The surface this binder covers on a methyltransferase type 11 domain-containing protein is largely hydrophobic: leucine-rich helices beside a loop of aromatic residues, with lysines and arginines among them. The binder, a 90-residue miniprotein, meets it mainly with two helices.

Target sequence: MEYFDKIAGRYDEWYRTKTGRYVDRTEKWLIFSMMETRGGKALDLGCGTGNYTLELKKRGFDVIGLDASEGMLRIARSKGLNCIMGDAYSLPFPDESFDLVLSVTMFEFIHEPERVLAEIHRVLRPGGEVIIGTMNGRSLWFLLKRLKSIFTETAYRYARFYTPGELEGLLRKAGFIGVESAGIIFFPSFWPFIGLAEKVDKKCYKKCKSLGAFVAVKGRKGAEAISPPR

Starting design: LTKKDRKEYIKPLYYPFLEVLKAIFKVKDKKIKKEFMKEFLDYFEKFVKNFGDEDQRKKAKKFKKKVKANGYNMSVEEFKKFYKDVMLGQ

Backbone model:
Amino acid sequence: MEYFDKIAGRYDEWYRTKTGRYVDRTEKWLIFSMMETRGGKALDLGCGTGNYTLELKKRGFDVIGLDASEGMLRIARSKGLNCIMGDAYSLPFPDESFDLVLSVTMFEFIHEPERVLAEIHRVLRPGGEVIIGTMNGRSLWFLLKRLKSIFTETAYRYARFYTPGELEGLLRKAGFIGVESAGIIFFPSFWPFIGLAEKVDKKCYKKCKSLGAFVAVKGRKGAEAISPPR
Amino acid sequence: LTKKDRKEYIKPLYYPFLEVLKAIFKVKDKKIKKEFMKEFLDYFEKFVKNFGDEDQRKKAKKFKKKVKANGYNMSVEEFKKFYKDVMLGQ
């Protein structure tokens, strides 16, 4: 929490680097390629500075962002985004409020993911969609980052890393159906390899998902039994 | 993936794999080093499974078993030789 407040101003600067631009556009490509929901009410859970909140808004969603970091939210609000402070363990929304819940790079910092998934399930409408994107600690990129963190202080020491299989398991345990996962970003971020990296990402995101540095999972809240049409 | 696409992907990853392996060798704690070596080899085998041909897959699986049987005691030069001989066809 305090860590993200401290880095809030510098968080967006990374997205302007060559590496940050590659990561940002490729992760968005994956997330929105997996997403079946095309409009309606969306929650950006763990919205940070509003990167995905803005993207959802541009795509026609009625979007609310939620984050626990006031420093992040101040930046998100300065972009004209509807973002509020809140606790992922107790979402300040009624049951069945959203058609879509998107959460990108938040679950790494959640101690009890089952509790958060139960809240996501609660606030989704029947047939609503959840998509979660996280860092994969067993990828080549994050294996190197984890090794380097032995010698330096970084946020990676405090992060929980997920594989596609672990994310799928969590969604199924929370009662989501139609669970699918994918992964991208198979290279460490080297400038000379970005074009090749993007080519491989787009060809391999389903088949090679366990190798990807960024993994995403999707699921749906089961629809209620449909009453006979009147 | 085509054979050409696999070669295009496999060749530049030689250097990132070496960077990770060299970082593992900087770890002083033998138990932690062994755990990272195991993760490295698991990742490498999965990489070869997805991007290698059948001969490369068989050889990578055999290589991992050999290193595991030796207590995960693999040198950088052993990995370099395997990658060049098997993955790059040198």

All structures and binding outcomes here are computed, and none has been measured. Substitutions are always in the binder, and residues numbered above 90 belong to the target.

Problem. In what direction, if any, would F36I+Y43F+N50R move the starting design's predicted binding?

Solution. Sharply downward. In the starting design, F36 rests against target L143, R146, L147 and I150, Y43 hydrogen-bonds to the backbone of L211, and N50 touches C208 and L211. The variant cannot be placed reliably, so the blame cannot be divided among these second-helix positions.

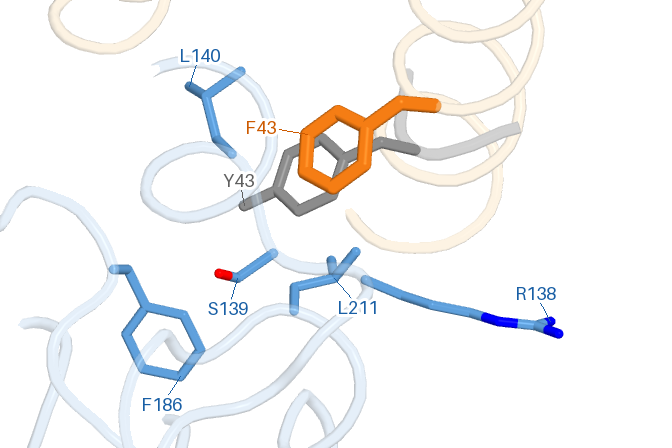
Y43F, with the old side chain gray, the new one orange, and target residues including S139, L140 and L211 blue. The close-ups each come from a single predicted structure, whose polar contacts are dashed; some don't hold up in repeat predictions, and the text doesn't count them.

Problem. Would the D5N+A23K+E39D variant be expected to bind less well than the best design so far?

Solution. Yes, far less well. D5 and E39 originally form salt bridges with target K199 and R146, and A23 touches L147. No dependable complex emerges, but neutralizing one acid, shortening the other and putting a charge beside leucine are all plausible costs.

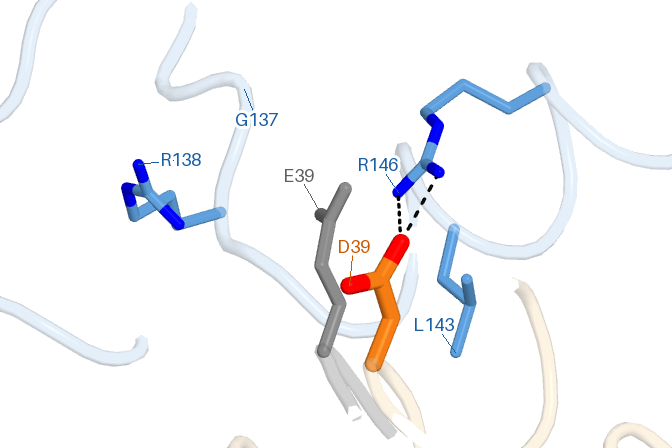
E39D beside target R138, L143 and R146.

Problem. After D5T+Y9E+F51Y, how well is this binder predicted to bind?

Solution. Much less well than before. Y9 and F51 start on a hydrophobic patch around target V200, and D5 pairs with K199. The new arrangement is uncertain, though the patch may disfavor added polarity, and threonine cannot keep the salt bridge.

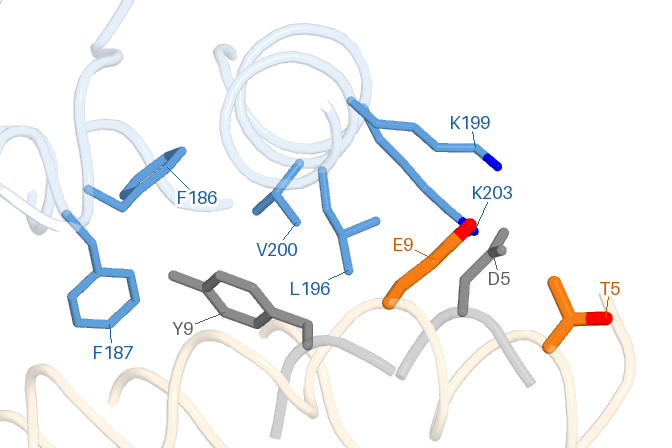
Y9E and D5T with target F187, K199 and V200.

Problem. Which way, if any, would L13F+F25N+D29N move modelled binding?

Solution. Neither way; it stays about level. L13 only grazes target L140 and F187, whereas the larger F13 settles against both and F186, without evident benefit. Positions 25 and 29 make no lasting target contact before or after. The starting design stays.

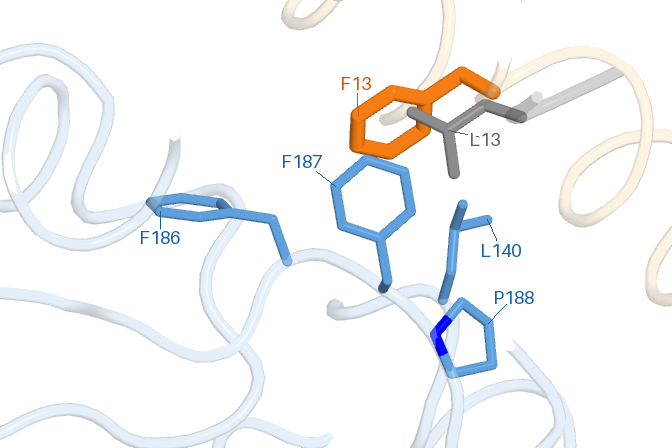
L13F among target L140, F186 and F187.

Problem. Is P16D+N50D+F51Y predicted to bind less well than the best design so far?

Solution. Yes, by a wide margin. D16 gives up proline's contact with target P188 but hydrogen-bonds to S189, D50 loses C208, and Y51 trades C204 for I185 and L211. These contacts do not explain the drop, although burying polar groups may cost more than the hydrogen bonds repay.

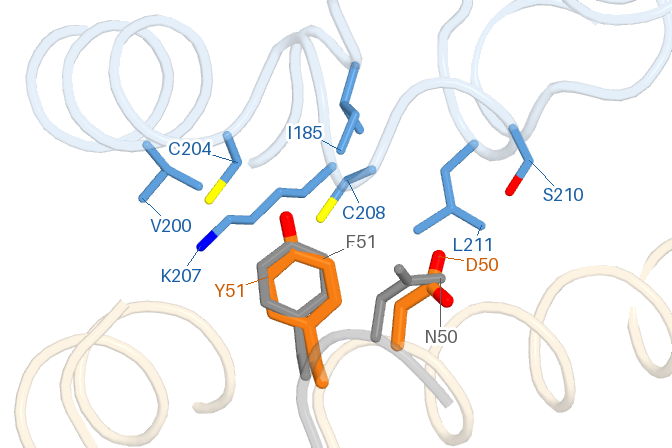
F51Y and N50D with target I185, V200, C208 and L211.

Problem. After L1R+P16I+F17L, how well is the binder expected to bind?

Solution. Far less well. Originally L1 lies against target K203 and C204, P16 against P188 and F190, and F17 against L140. With no trustworthy model of the complex, repulsion between R1 and K203 and the loss of a ring beside L140 remain conjectures.

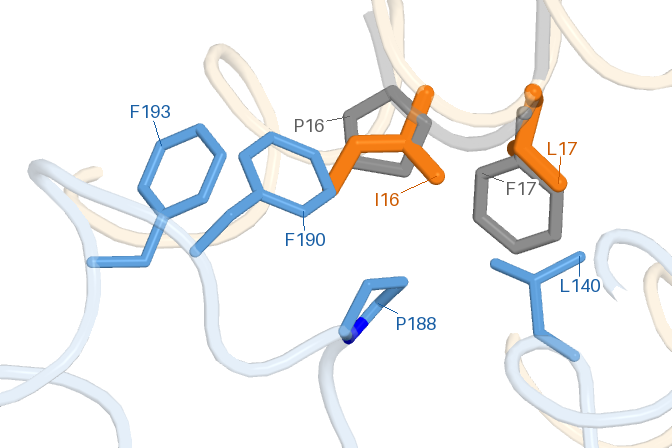
P16I and F17L near target L140, P188 and F190.

Problem. In what direction, if any, would E8W+E19Q+V20M shift computed binding?

Solution. Steeply downward. V20 nestles among target L140, L143 and L144, E19 touches F190, and E8 hardly reaches L196. The longer methionine may fit that leucine cluster poorly, but the variant's position is unresolved and any of the substitutions could be responsible.

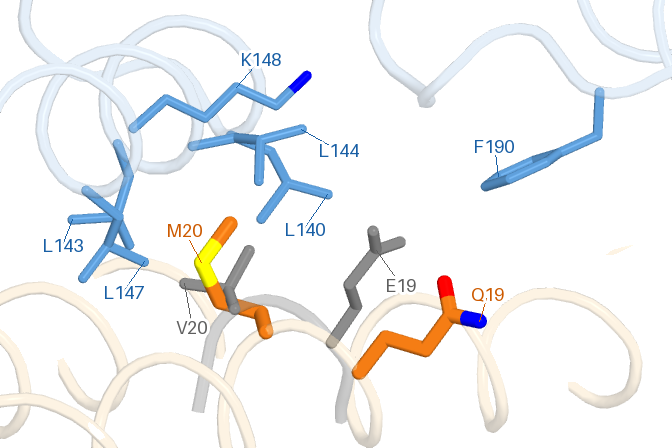
V20M and E19Q with target L140, L143, L144 and F190.

Problem. Would E8L+P12Y+L13S be expected to bind less well than the best design so far?

Solution. No, about as well. Y12 keeps proline's contact with target F193 and adds W191, S13 sits against F187, and position 8 still only brushes L196. Nearby, binder P16 exchanges P188 for F187. The aromatic loop seems to accept several arrangements, and none of these substitutions is kept.

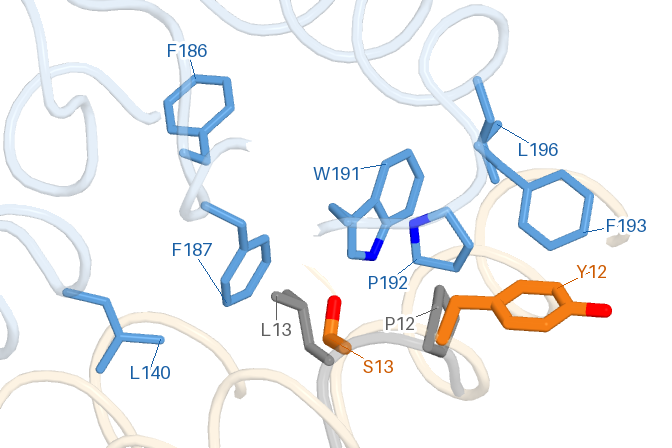
P12Y and L13S beside target F187, W191 and F193.

Problem. After V27S+F36Y+Y43R, how does predicted binding compare?

Solution. It is much weaker. V27 originally skims target L147, I150 and F151, while F36 and Y43 cover nonpolar surface around L143 and L140, respectively. Each replacement is more polar, which may suit these sites badly, but there is no reliable bound structure to check.

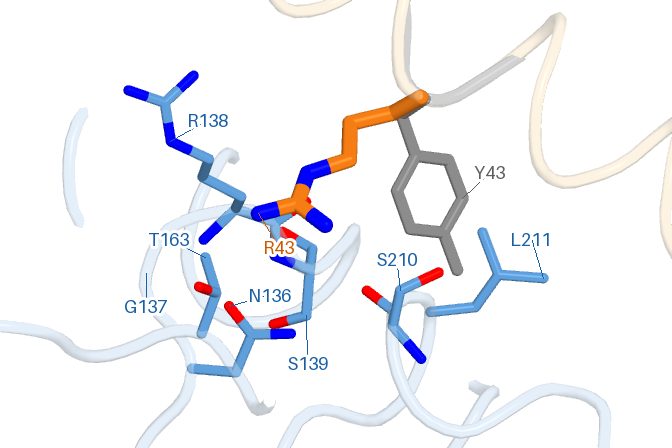
Y43R laid onto the earlier design's pose, near target R138, S139 and L211.

Problem. Which way, if any, would Y9M+L13M+A23Y move predicted binding?

Solution. Upward. Where A23 reaches only target L147, Y23 spans L144, L147 and K148. M9 preserves the contacts with F187 and V200, and M13 sits more fully against F187 than leucine does. The tyrosine ring plausibly covers open helix surface while flexible methionines adapt to F187, though their contributions are not separated. All three are carried forward in the new best design so far.

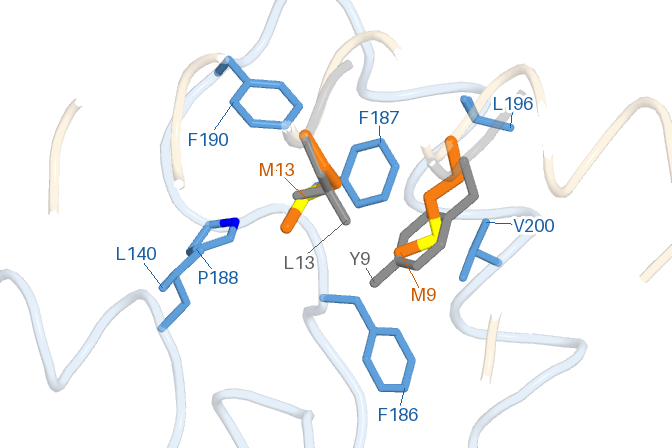
Y9M and L13M with target L140, F187 and V200.

Problem. Is M9L+P12Y+F51W expected to bind less well than the best design so far?

Solution. No, about as well. W51 adds target F186 to phenylalanine's contacts, L9 keeps F187 but loses V200, and Y12 meets F193 as proline does. Gains and losses may cancel among these largely hydrophobic exchanges, and the variant is set aside.

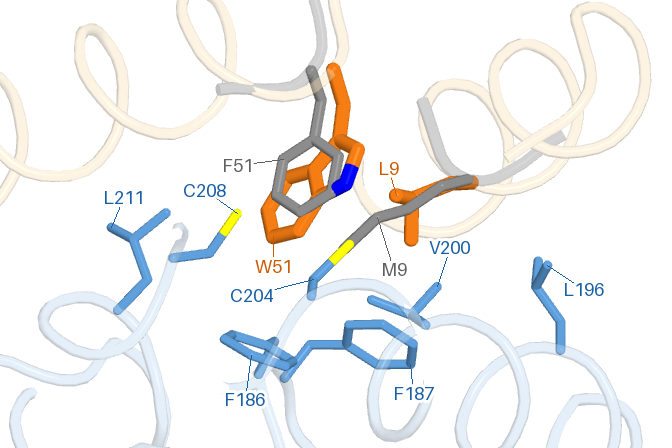
F51W and M9L among target F186, F187, V200 and C208.

Problem. After L1F+E8Y+F36R, how well is the binder predicted to bind?

Solution. Far less well than before. L1 had contacts with target V200, K203 and C204, E8 was marginal, and F36 covered the patch from L143 to I150. The variant finds no convincing placement. Arginine at 36 could be costly, as it would bring positive charge to leucines and to R146.

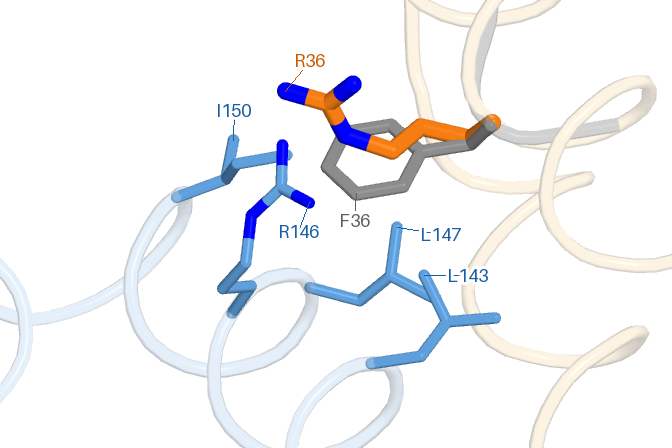
F36R with target L143, R146, L147 and I150.

Problem. In what direction, if any, would F17M+E19N+E39G move modelled binding?

Solution. Strongly downward. Packing by positions 17, 19 and 39 against target L140, L144 and L143, respectively, dwindles to glancing contact. The salt bridge to R146 disappears, as does the hydrogen bond from binder Y43 to L211. A looser hold along this target helix probably accounts for the decline.

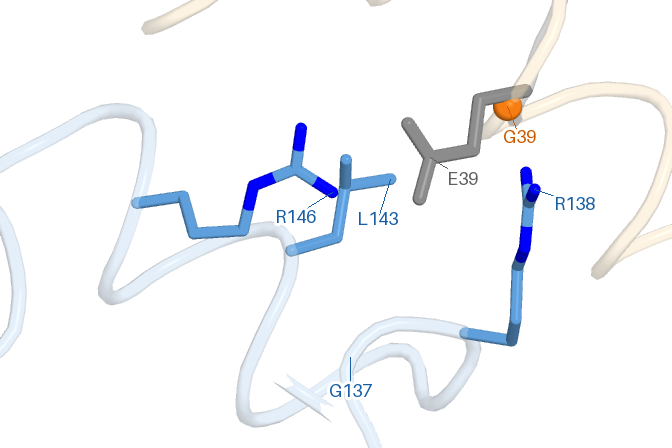
E39G beside target R138, L143 and R146.

Problem. Would E8L+Y43N+F51L be predicted to bind less well than the best design so far?

Solution. No, about as well. N43 leaves target S139 and L211 but hydrogen-bonds to the backbone of L140, L51 retains only C208, and the once marginal position 8 now lies against K199 and K203. Binder D5 loses its salt bridge. The interface appears to rearrange and compensate, but the variant is not kept.

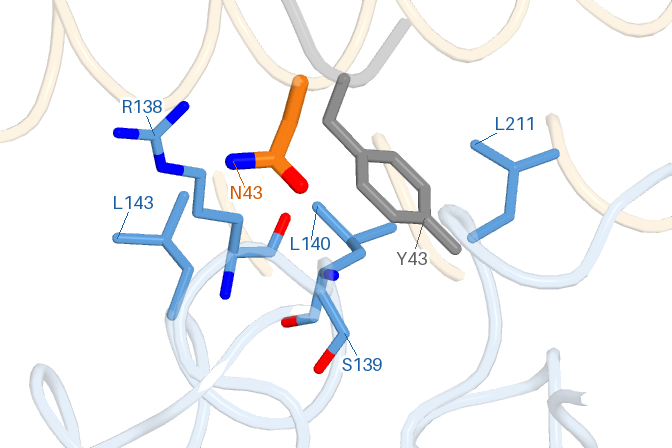
Y43N near target S139, L140 and L211.

Problem. After E8K+P12L+P16E, how well is this binder expected to bind?

Solution. Probably about as well as before. K8 makes fuller contact with target L196, L12 adds F190 to F193, and position 16 goes from grazing L140 to hydrogen-bonding with S189. The added contacts bring no clear advantage, so the best design so far stands.

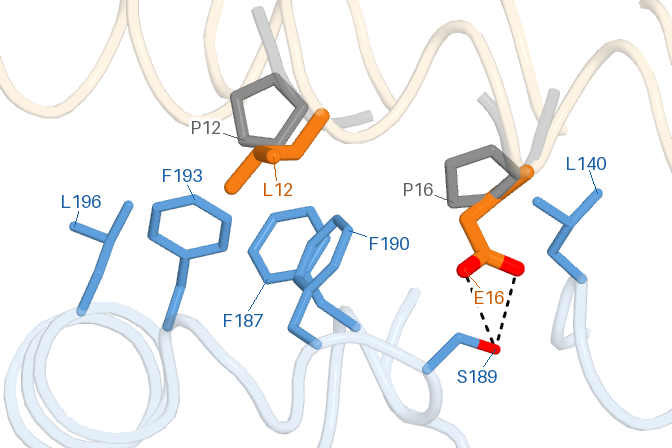
P12L and P16E with target S189, F190 and F193.

Problem. Which way, if any, would P12M+F36V+E39Q move computed binding?

Solution. A long way downward. The smaller V36 keeps target L143 and L147 but loses R146 and I150. Q39 replaces the R146 salt bridge with a hydrogen bond to the backbone of G137. Although M12 adds F187 and L196, the losses around R146 seem to outweigh that gain.

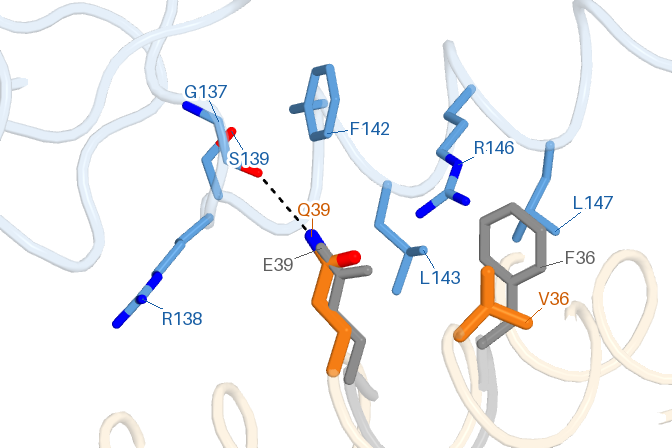
F36V and E39Q beside target G137, L143, R146 and L147.

Problem. After E8Q+E35Q+Y43F, how well is the binder predicted to bind?

Solution. Better than before. F43 keeps tyrosine's packing against target S139, L140 and L211 without the hydrogen bond, which suggests that the hydroxyl is dispensable. Q8 still only brushes L196, and position 35 remains without steady contact. Elsewhere, binder L1, D5 and P12 gain K199, L196 and W191, respectively, while F51 loses C204. No single cause stands out, and all three substitutions are kept.

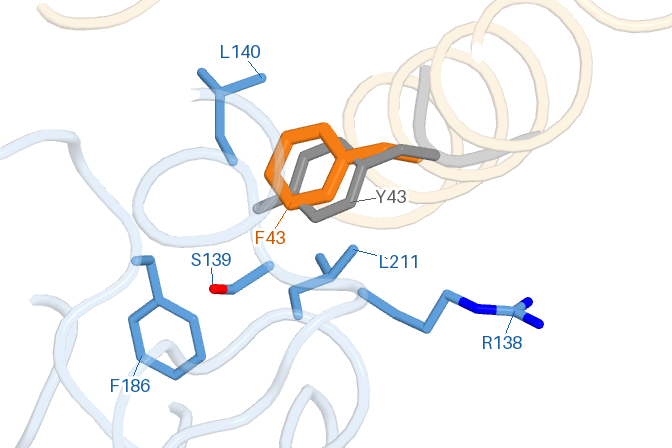
Y43F with target S139, L140, F186 and L211.

The best design overall carries E8Q+Y9M+L13M+A23Y+E35Q+Y43F and is predicted to bind far better than the starting design, with a confidently modelled interface.

Final sequence: LTKKDRKQMIKPMYYPFLEVLKYIFKVKDKKIKKQFMKEFLDFFEKFVKNFGDEDQRKKAKKFKKKVKANGYNMSVEEFKKFYKDVMLGQ

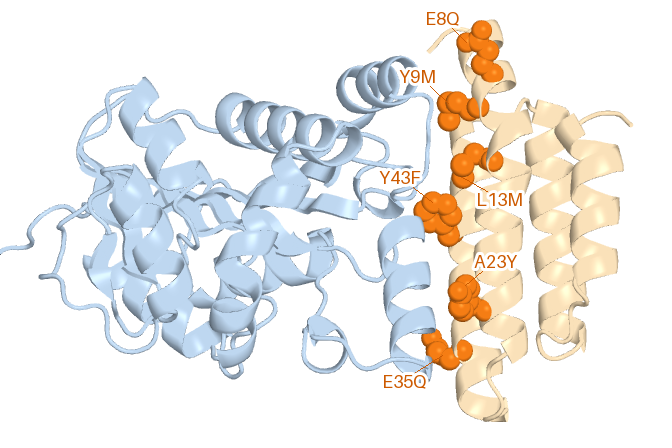
The final complex, with the target pale blue, the binder pale orange and the side chains that differ from the start as orange spheres.

For this target, the predictions favor broad hydrophobic cover of the helix running from L140 to F151. Binder F17, V20, Y23, I24, F36 and F43 supply it, mostly with aromatic rings, while E39 forms salt bridges with target R138 and R146. On the other side of the site, they favor methionines at 9 and 13 against F187, with nonpolar L1 and F51 near V200. Position 12 accepts tyrosine or leucine, and position 51 tryptophan or leucine, in variants that show no predicted gain.

The predictions argue against replacing F17 or F36, shortening or neutralizing E39, and putting charge at 1, 9, 23, 43 or 50. Variants that alter D5, E19 or V20, or place tyrosine at 51, also fare badly. Because substitutions always come in groups, these preferences are inferences. Extra contacts along the target's aromatic loop do not reliably help, so the predictions favor keeping the leucines covered and the arginines paired first.